The starting design is a 66-residue minibinder that rests its first and third helices against a largely helical patch of its target, a DUF302 domain-containing protein from Alphaproteobacteria.

Target sequence: MKLSTTSFVAAAAVVLTGPATAQNPGDLFIIHELDQPPEAAAAQVRFHTEAEEDWLFLAEFGLAGGSVTALKICYPAIGPDIVAAGMHTMAMMPCGHLAFYEEDGQSMLSMLDMAFMTTLDPHPRLEDAAATARPAFAAMLAEVLGVE

Starting binder sequence: KTYLERSFDKRAAKLNPKDRDIVAAEFERAKAAGDLVGQARLLSLISQFLKGEIATVDEVRDRANA

The two are predicted to dock like this:
């Protein structure tokens, strides 16, 4: 029986990736360095998404003792796709979640890539929603904050 | 021009001259102070006025200074 010899793939090789791995956000985080304070960047994105009909501003709140300003912002054009994928998808809150903060004196913005929805549920209509929302968020952030 | 300046110009163009002068003074004051948050908040209030959610530009100015 040759089957018993396949058991030891030498799993010991991975032990050296600790802190360095912690400094590399997963592929679904879109990270921007900002040229203005986090509070100012958040205020501009909030104004834009409150003022423009293509956007729905839901919430602003402080996290981590006020060191992070978070925005919850929806792109309503994807609503039909989200509903068609099933009401259970509302549990992932299929909207943009933006975090504005400082890290080592650098003003920062992070958000989830809207493709995150398809990693949680690979429904074809969520793929359509992500394909619509991703360029919309990218264009908005480029317009408002000058980031790519 | 910055995003805030472009946003102001777009909205100010929709105001009568008297109202425009009022909000321009407020916007220039925030710019002179380096107050980016204040500029964005003023723009939000102007947008609310243009939508009919705030009745007068005098109220916009009052809220911006509160």
């Amino acid at each position: 029986m040759k089957l018993s010899t396949t058991s030891f793939v030498a799993a010991a090789a991975v032990v050296l990736t600790g802190p360095a791995t912690a400094q590399n956000p997963g592929d679904l985080f879109i990270i921007h360095e900002l040229d203005q304070p986090p509070e100012a960047a958040a205020a501009q994105v909030r104004f834009h998404t409150e003022a423009e009909e293509d956007w729905l501003f839901l919430a602003e709140f402080g996290l981590a003792g006020g060191s992070v300003t978070a925005l919850k912002i929806c792109y309503p054009a994807i609503g039909p796709d989200i509903v068609a994928a099933g009401m259970h998808t509302m549990a992932m809150m299929p909207c943009g979640h933006l975090a504005f903060y400082e890290e080592d004196g650098q003003s920062m913005l992070s958000m989830l890539d809207m493709a995150f929805m398809t990693t949680l549920d690979p429904h074809p209509r969520l793929e359509d929603a992500a394909a619509t929302a991703r360029p919309a968020f990218a264009a908005m952030l480029a317009e408002v904050l000058g980031v790519e | 021009k910055t995003y805030l300046e472009r946003s102001f110009d777009k909205r100010a163009a929709k105001l009568n001259p008297k109202d425009r002068d009022i909000v321009a003074a407020e916007f220039e004051r925030a710019k002179a102070a380096g107050d980016l948050v204040g500029q964005a908040r003023l723009l939000s209030l102007i947008s609310q006025f243009l939508k009919g959610e705030i009745a007068t530009v005098d109220e916009v100015r009052d809220r911006a200074n509160a």

Binder residues Tyr3, Ser7, Arg11 and Leu43 gather around the target's Phe47. To one side, the binder's Leu36 and Val37 lie against target Ala40; to the other, its Lys10 and Arg11 form salt bridges with target Glu52. All structures and binding changes here are computed predictions, not experimental observations. Each round mutates the current lead, the best design so far.

Problem: Round 1 pairs Y3F with S47L. Binder Tyr3 packs against target Gln44, Phe47, His48, Glu143 and Val144 and hydrogen-bonds to His48, while binder Ser47 grazes target Phe47 and Ala51. Is the pair likely to harm binding?

Solution: Yes, it is likely very harmful, and the starting design stays. The variant has no reliable bound pose. Phenylalanine lacks the hydroxyl for the His48 bond, and leucine may crowd the serine's position, but their effects cannot be separated.

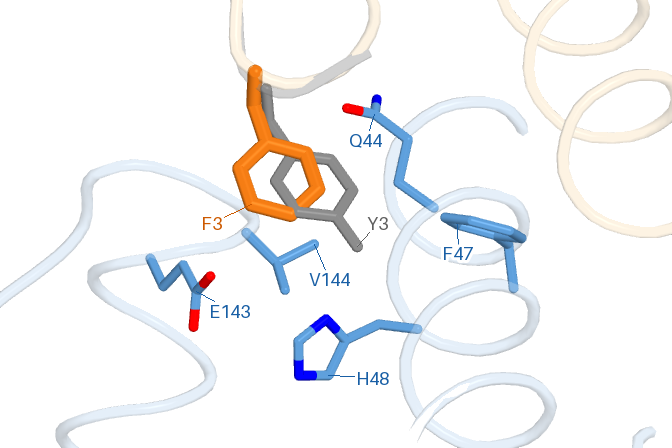
Y3F laid onto the earlier pose near target Gln44, Phe47 and His48, with the old side chain gray, the new one orange and target residues blue. In every panel, a dashed line is a polar contact in that particular model; the text follows the consensus of the predictions, so the two can differ.

Problem: Round 2 tries R6F. Binder Arg6 hydrogen-bonds to the backbone of target Glu143. Does the variant bind less well than the current lead?

Solution: Yes, far less well in the prediction, so it is dropped. Phe6 finds no lasting contact, and binder Tyr3 loses its packing on target His48 and Glu143. A nonpolar ring probably suits this acidic spot poorly compared with a flexible, positive side chain.

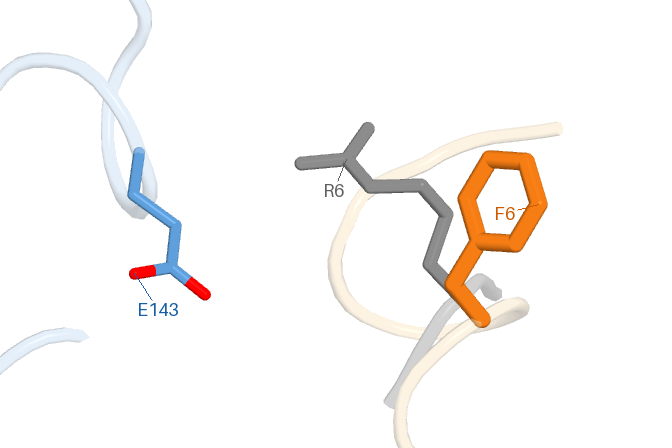
R6F shown with target Glu143.

Problem: Round 3 makes L36F, where binder Leu36 rests on target Ala40. Would it be worth keeping for binding?

Solution: No, predicted binding declines sharply. Phe36 still packs on Ala40, but binder Tyr3 loses touch with target Glu143, and the salt bridges from binder Lys10 and Arg11 to target Glu52 disappear. The larger ring may disturb how the whole binder sits.

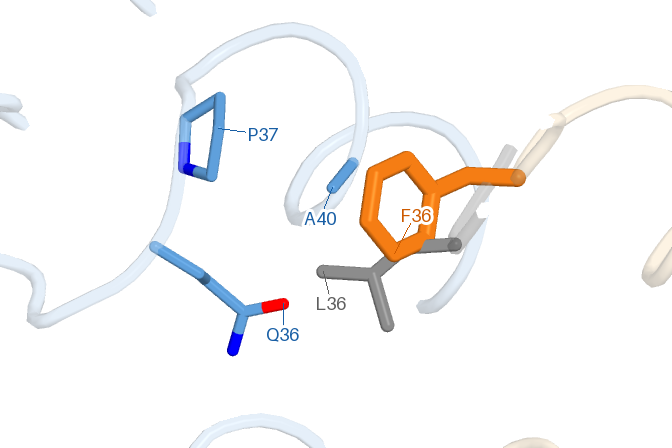
L36F shown with target Gln36, Pro37 and Ala40.

Problem: In round 4, binder Leu4 packs against target Gln44. How is binding affected by L4K?

Solution: Very negatively, the model predicts, and Leu4 stays. No dependable pose emerges. Leucine probably shelters the nonpolar stem of the glutamine, a setting in which a charged group would be costly.

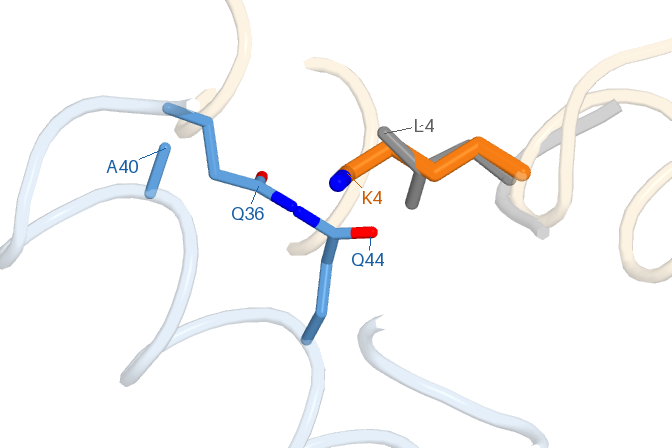
L4K laid onto the earlier pose near target Gln36, Ala40 and Gln44.

Problem: Round 5 tests S47I, replacing the binder serine that brushes target Phe47 and Ala51. Is it likely to be harmful?

Solution: Yes, it is likely harmful to binding and is set aside. Ile47 does pack on both target residues, so the contacts do not explain the decline. Extra hydrophobic contact is no guarantee of a better design.

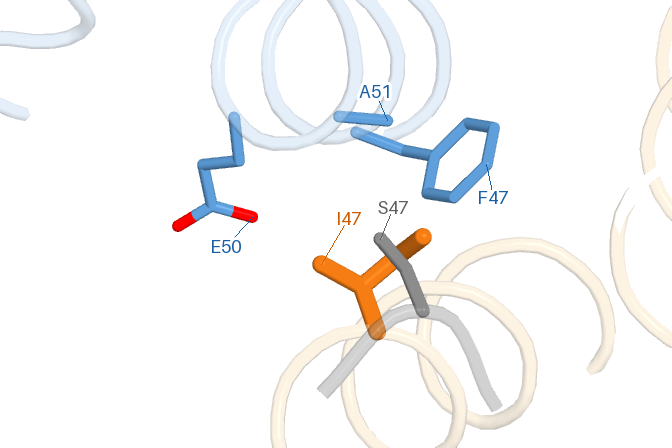
S47I shown with target Phe47, Glu50 and Ala51.

Problem: Round 6 combines R11I and S44G. Binder Arg11 packs on target Phe47 and forms a salt bridge with Glu52, while binder Ser44 lightly contacts target Phe47 and Glu50. Does the variant bind less well than the current lead?

Solution: No, it is predicted to bind better and becomes the current lead. Ile11 keeps the Phe47 packing without the salt bridge, and Gly44 only skims Phe47. A nonpolar neighbor may suit that ring better than arginine does, though this round alone cannot assign the credit.

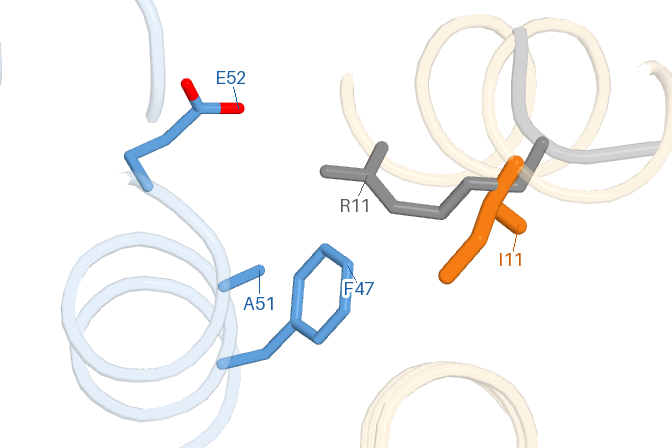
R11I shown with target Phe47, Ala51 and Glu52.

Problem: Round 7 brings L4E to the binder leucine that lies on target Gln44. Would it be worth keeping?

Solution: No, computed binding falls steeply, and the model cannot place the variant with confidence. Since both charges fare badly here, the likely cause is the loss of leucine's nonpolar packing, whatever the sign of the charge.

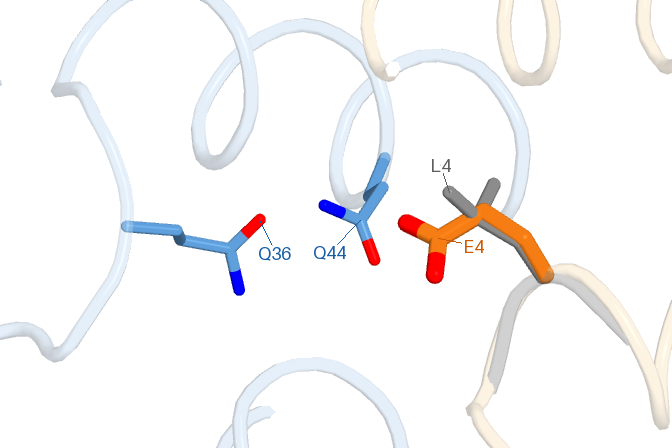
L4E laid onto the earlier pose near target Gln36 and Gln44.

Problem: In round 8, binder Gly44 makes only faint contact with target Phe47. How is binding affected by G44S, which restores the original residue?

Solution: Positively, by prediction, and this variant becomes the current lead. Ser44 now hydrogen-bonds to target Glu50, although binder Arg6 loses its bond to the Glu143 backbone. The new bond may help, as may removing a helix-weakening glycine. Only R11I now differs from the start, so the gain in round 6 appears to belong to it.

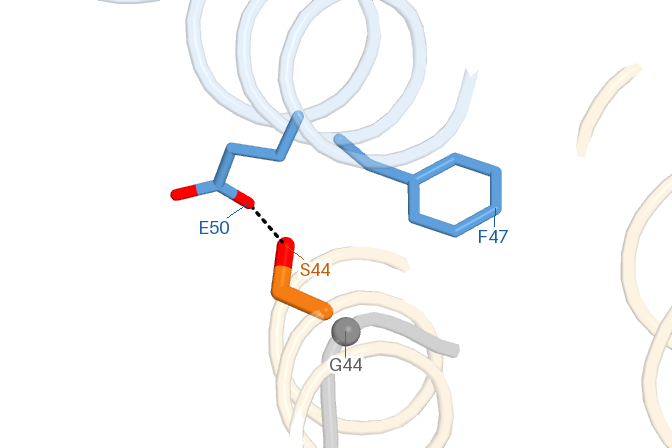
G44S shown with target Phe47 and Glu50.

Problem: Round 9 joins L43V and S47T. Binder Leu43 packs on target Phe47, and binder Ser47 sits at the fringe of target Phe47, Glu50 and Ala51. Is the pair likely to hurt binding?

Solution: Yes, likely severely, and both mutations are discarded. The variant lacks a trustworthy pose. Valine may be too short to reach Phe47, and both new residues branch close to the backbone, which helices tend to disfavor. Either could be responsible.

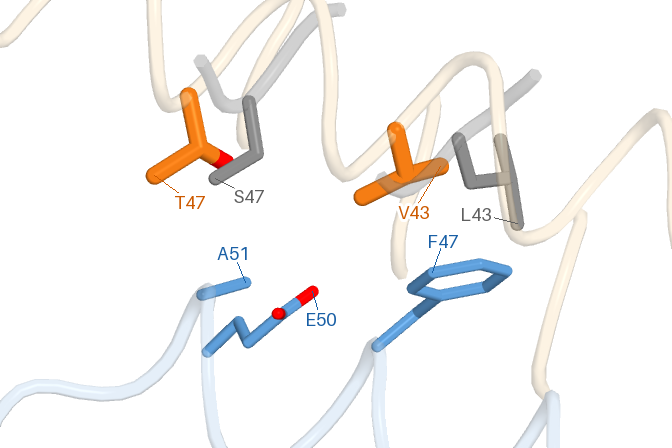
S47T and L43V shown with target Phe47, Glu50 and Ala51.

Problem: Round 10 applies L4A and V37E. Binder Leu4 contacts target Gln44, and binder Val37 packs on target Glu39 and Ala40. Does the variant bind less well than the current lead?

Solution: Yes, it is predicted to bind less well, so the current lead stands. Ala4 hardly reaches Gln44, Glu37 keeps valine's partners, and binder Leu36 leaves target Ala40. Binder Arg41 gains packing on target Ala43 and a salt bridge with Glu60, but approaches the like-charged Arg46. Reduced nonpolar packing and an acid beside target Glu39 could both contribute.

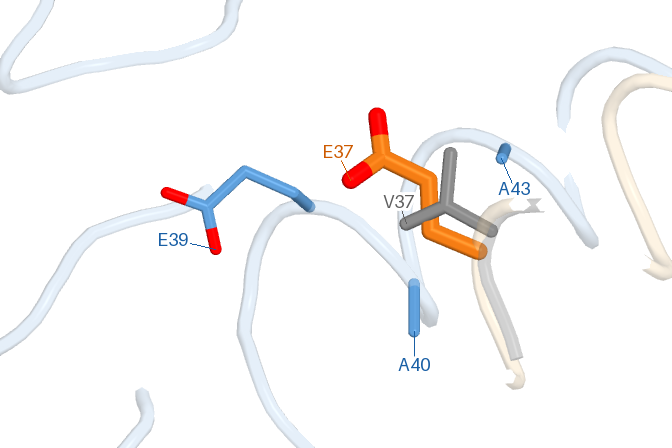
V37E shown with target Glu39, Ala40 and Ala43.

Problem: Round 11 introduces R6Y and V37Y. Binder Arg6 now only grazes target Glu143, while binder Val37 lies on target Glu39 and Ala40. Would the pair be worth keeping?

Solution: No, modelled binding declines greatly. Tyr6 has no stable partner, and Tyr37 packs on target Ala40 and Ala43. The pose shifts, pulling binder Tyr3 off target Gln44 and binder Leu36 off Ala40. The bulk of Tyr37 may force this movement, but an aromatic ring at position 6 has already fared badly alone.

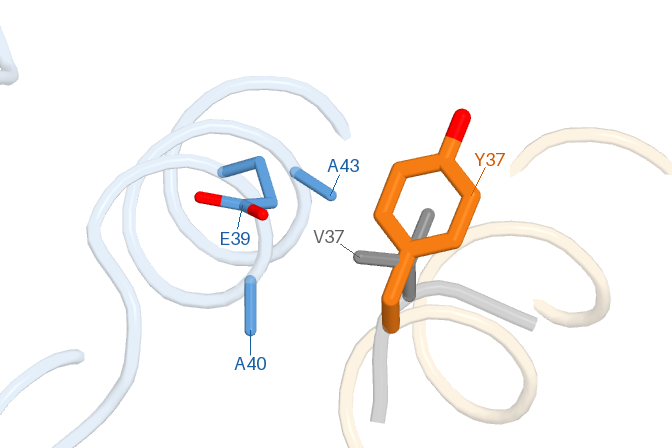
V37Y shown with target Glu39, Ala40 and Ala43.

Problem: In round 12, binder Leu43 sits against target Phe47. How is binding affected by L43I?

Solution: Very negatively in the prediction, which offers no convincing pose, so Leu43 remains. Isoleucine matches leucine in size but branches nearer the backbone, as valine does. This suggests that the fit against Phe47, or within the binder's own helices, depends on leucine's shape.

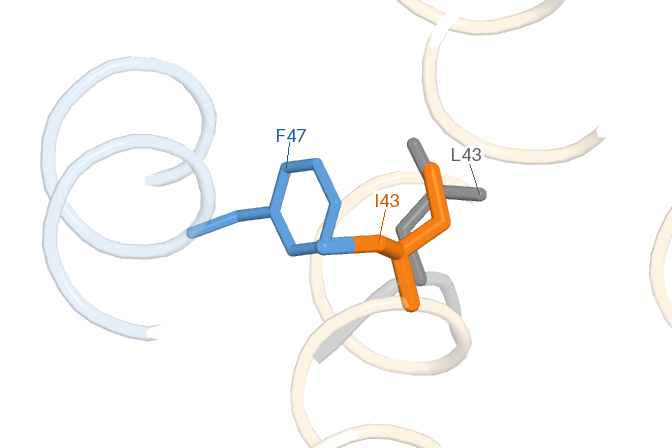
L43I shown with target Phe47.

Problem: Round 13 couples Y3E with K51F. Binder Tyr3 packs on target Gln44, Phe47, His48 and Val144 and hydrogen-bonds to His48; binder Lys51 hydrogen-bonds to the backbone of target Glu50. Is the pair likely to be harmful?

Solution: Yes, it is likely very harmful to binding and is rejected. The bound pose becomes uncertain. Glutamate cannot supply tyrosine's broad ring, and phenylalanine cannot make lysine's hydrogen bond, so either loss might account for it.

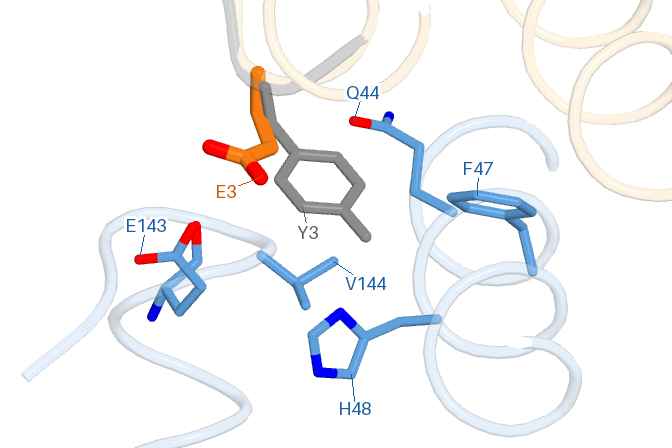
Y3E laid onto the earlier pose near target Gln44, Phe47, His48, Glu143 and Val144.

Problem: Round 14 makes S7A and I11Y. Binder Ser7 and Ile11 both pack on target Phe47. Does the variant bind less well than the current lead?

Solution: No, it is predicted to bind better, and both mutations carry forward. Ala7 stays against Phe47. Tyr11 packs on target Phe47 and Ala51 and hydrogen-bonds to Glu52 and the Ala51 backbone, while binder Arg6 regains its bond to the Glu143 backbone. Tyrosine seems to combine nonpolar packing with polar reach, and alanine may steady the helix, but neither is tested alone.

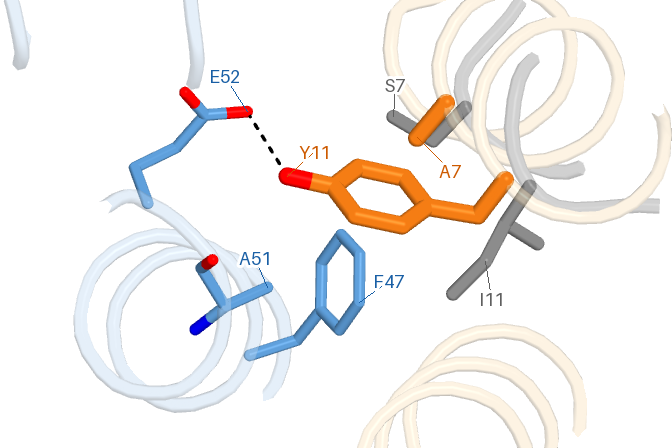
I11Y and S7A shown with target Phe47, Ala51 and Glu52.

Problem: Round 15 tries Y3W. Binder Tyr3 lies among target Gln44, Phe47, His48, Glu143 and Val144, with a hydrogen bond to His48. Would the mutation be worth keeping?

Solution: No, predicted binding drops heavily. Trp3 keeps most of the packing but loses the Glu143 contact and the His48 bond. Binder Arg6 also loses its hydrogen bond and salt bridge to Glu143. The site probably needs tyrosine's size and hydroxyl together.

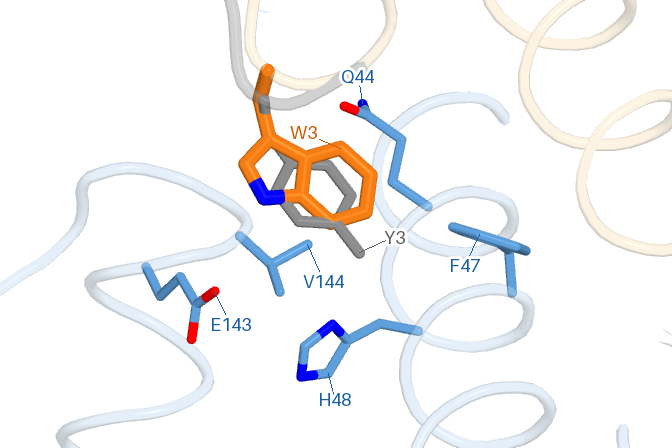
Y3W shown with target Gln44, Phe47, His48, Glu143 and Val144.

Problem: In round 16, binder Tyr11 packs on target Phe47 and Ala51 and hydrogen-bonds to Glu52 and the Ala51 backbone, while binder Lys51 bonds to the target's Glu50 backbone. How is binding affected by Y11F with K51H?

Solution: Negatively, the model predicts, so the current lead is unchanged. Phe11 keeps the packing but none of the hydrogen bonds, and His51 makes no persistent contact. Lost polar contacts are the likely cause, though the share of each position is unknown.

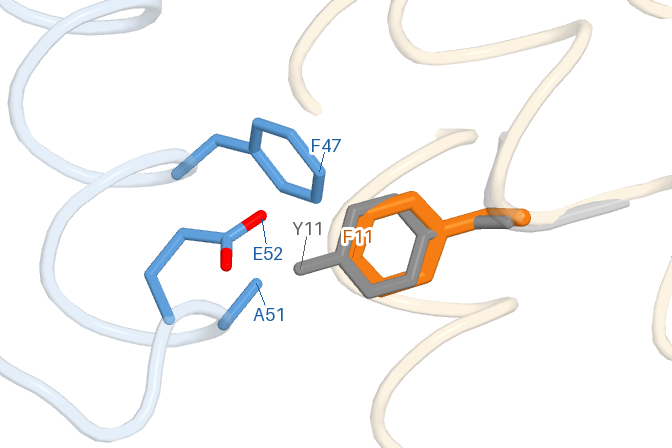
Y11F shown with target Phe47, Ala51 and Glu52.

The best design overall is the round 14 variant, which differs from the start by S7A and R11Y. It is predicted to bind far better than the starting design, with a confidently modelled interface.

Final binder sequence: KTYLERAFDKYAAKLNPKDRDIVAAEFERAKAAGDLVGQARLLSLISQFLKGEIATVDEVRDRANA

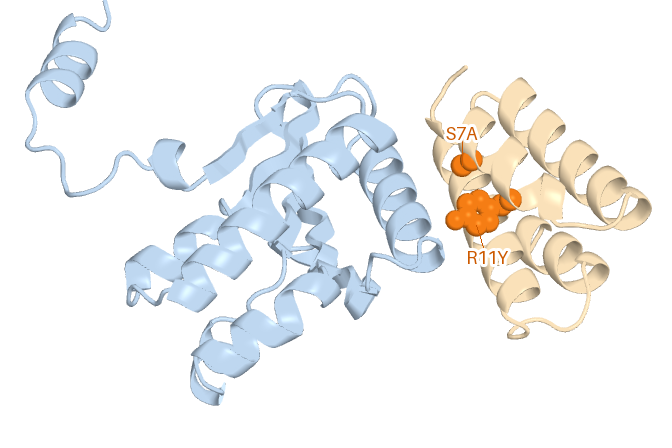
The final complex, with the target pale blue, the binder pale orange and the side chains that differ from the start as orange spheres.

The predictions favor a binder that surrounds the target's Phe47 with Tyr3, a small Ala7, Tyr11 and Leu43. The tyrosines offer both rings and hydroxyls, Tyr3 bonding to target His48 and Tyr11 to Glu52 and the Ala51 backbone. Modest nonpolar side chains, the binder's Leu4, Leu36, Val37 and Ala40, cover the target helix from Glu39 to Gln44. At the acidic rim, the favored design pairs binder Arg6 with target Glu143, Lys10 with Glu52, and Ser44 and Lys51 with Glu50.

The predictions argue against replacing binder Tyr3, putting a charge at position 4, placing aromatic rings at 6 or 36, using isoleucine at 43, enlarging Ser47 or leaving glycine at 44. Changes at binder positions 37 and 51 also look risky, though they appear only alongside other mutations.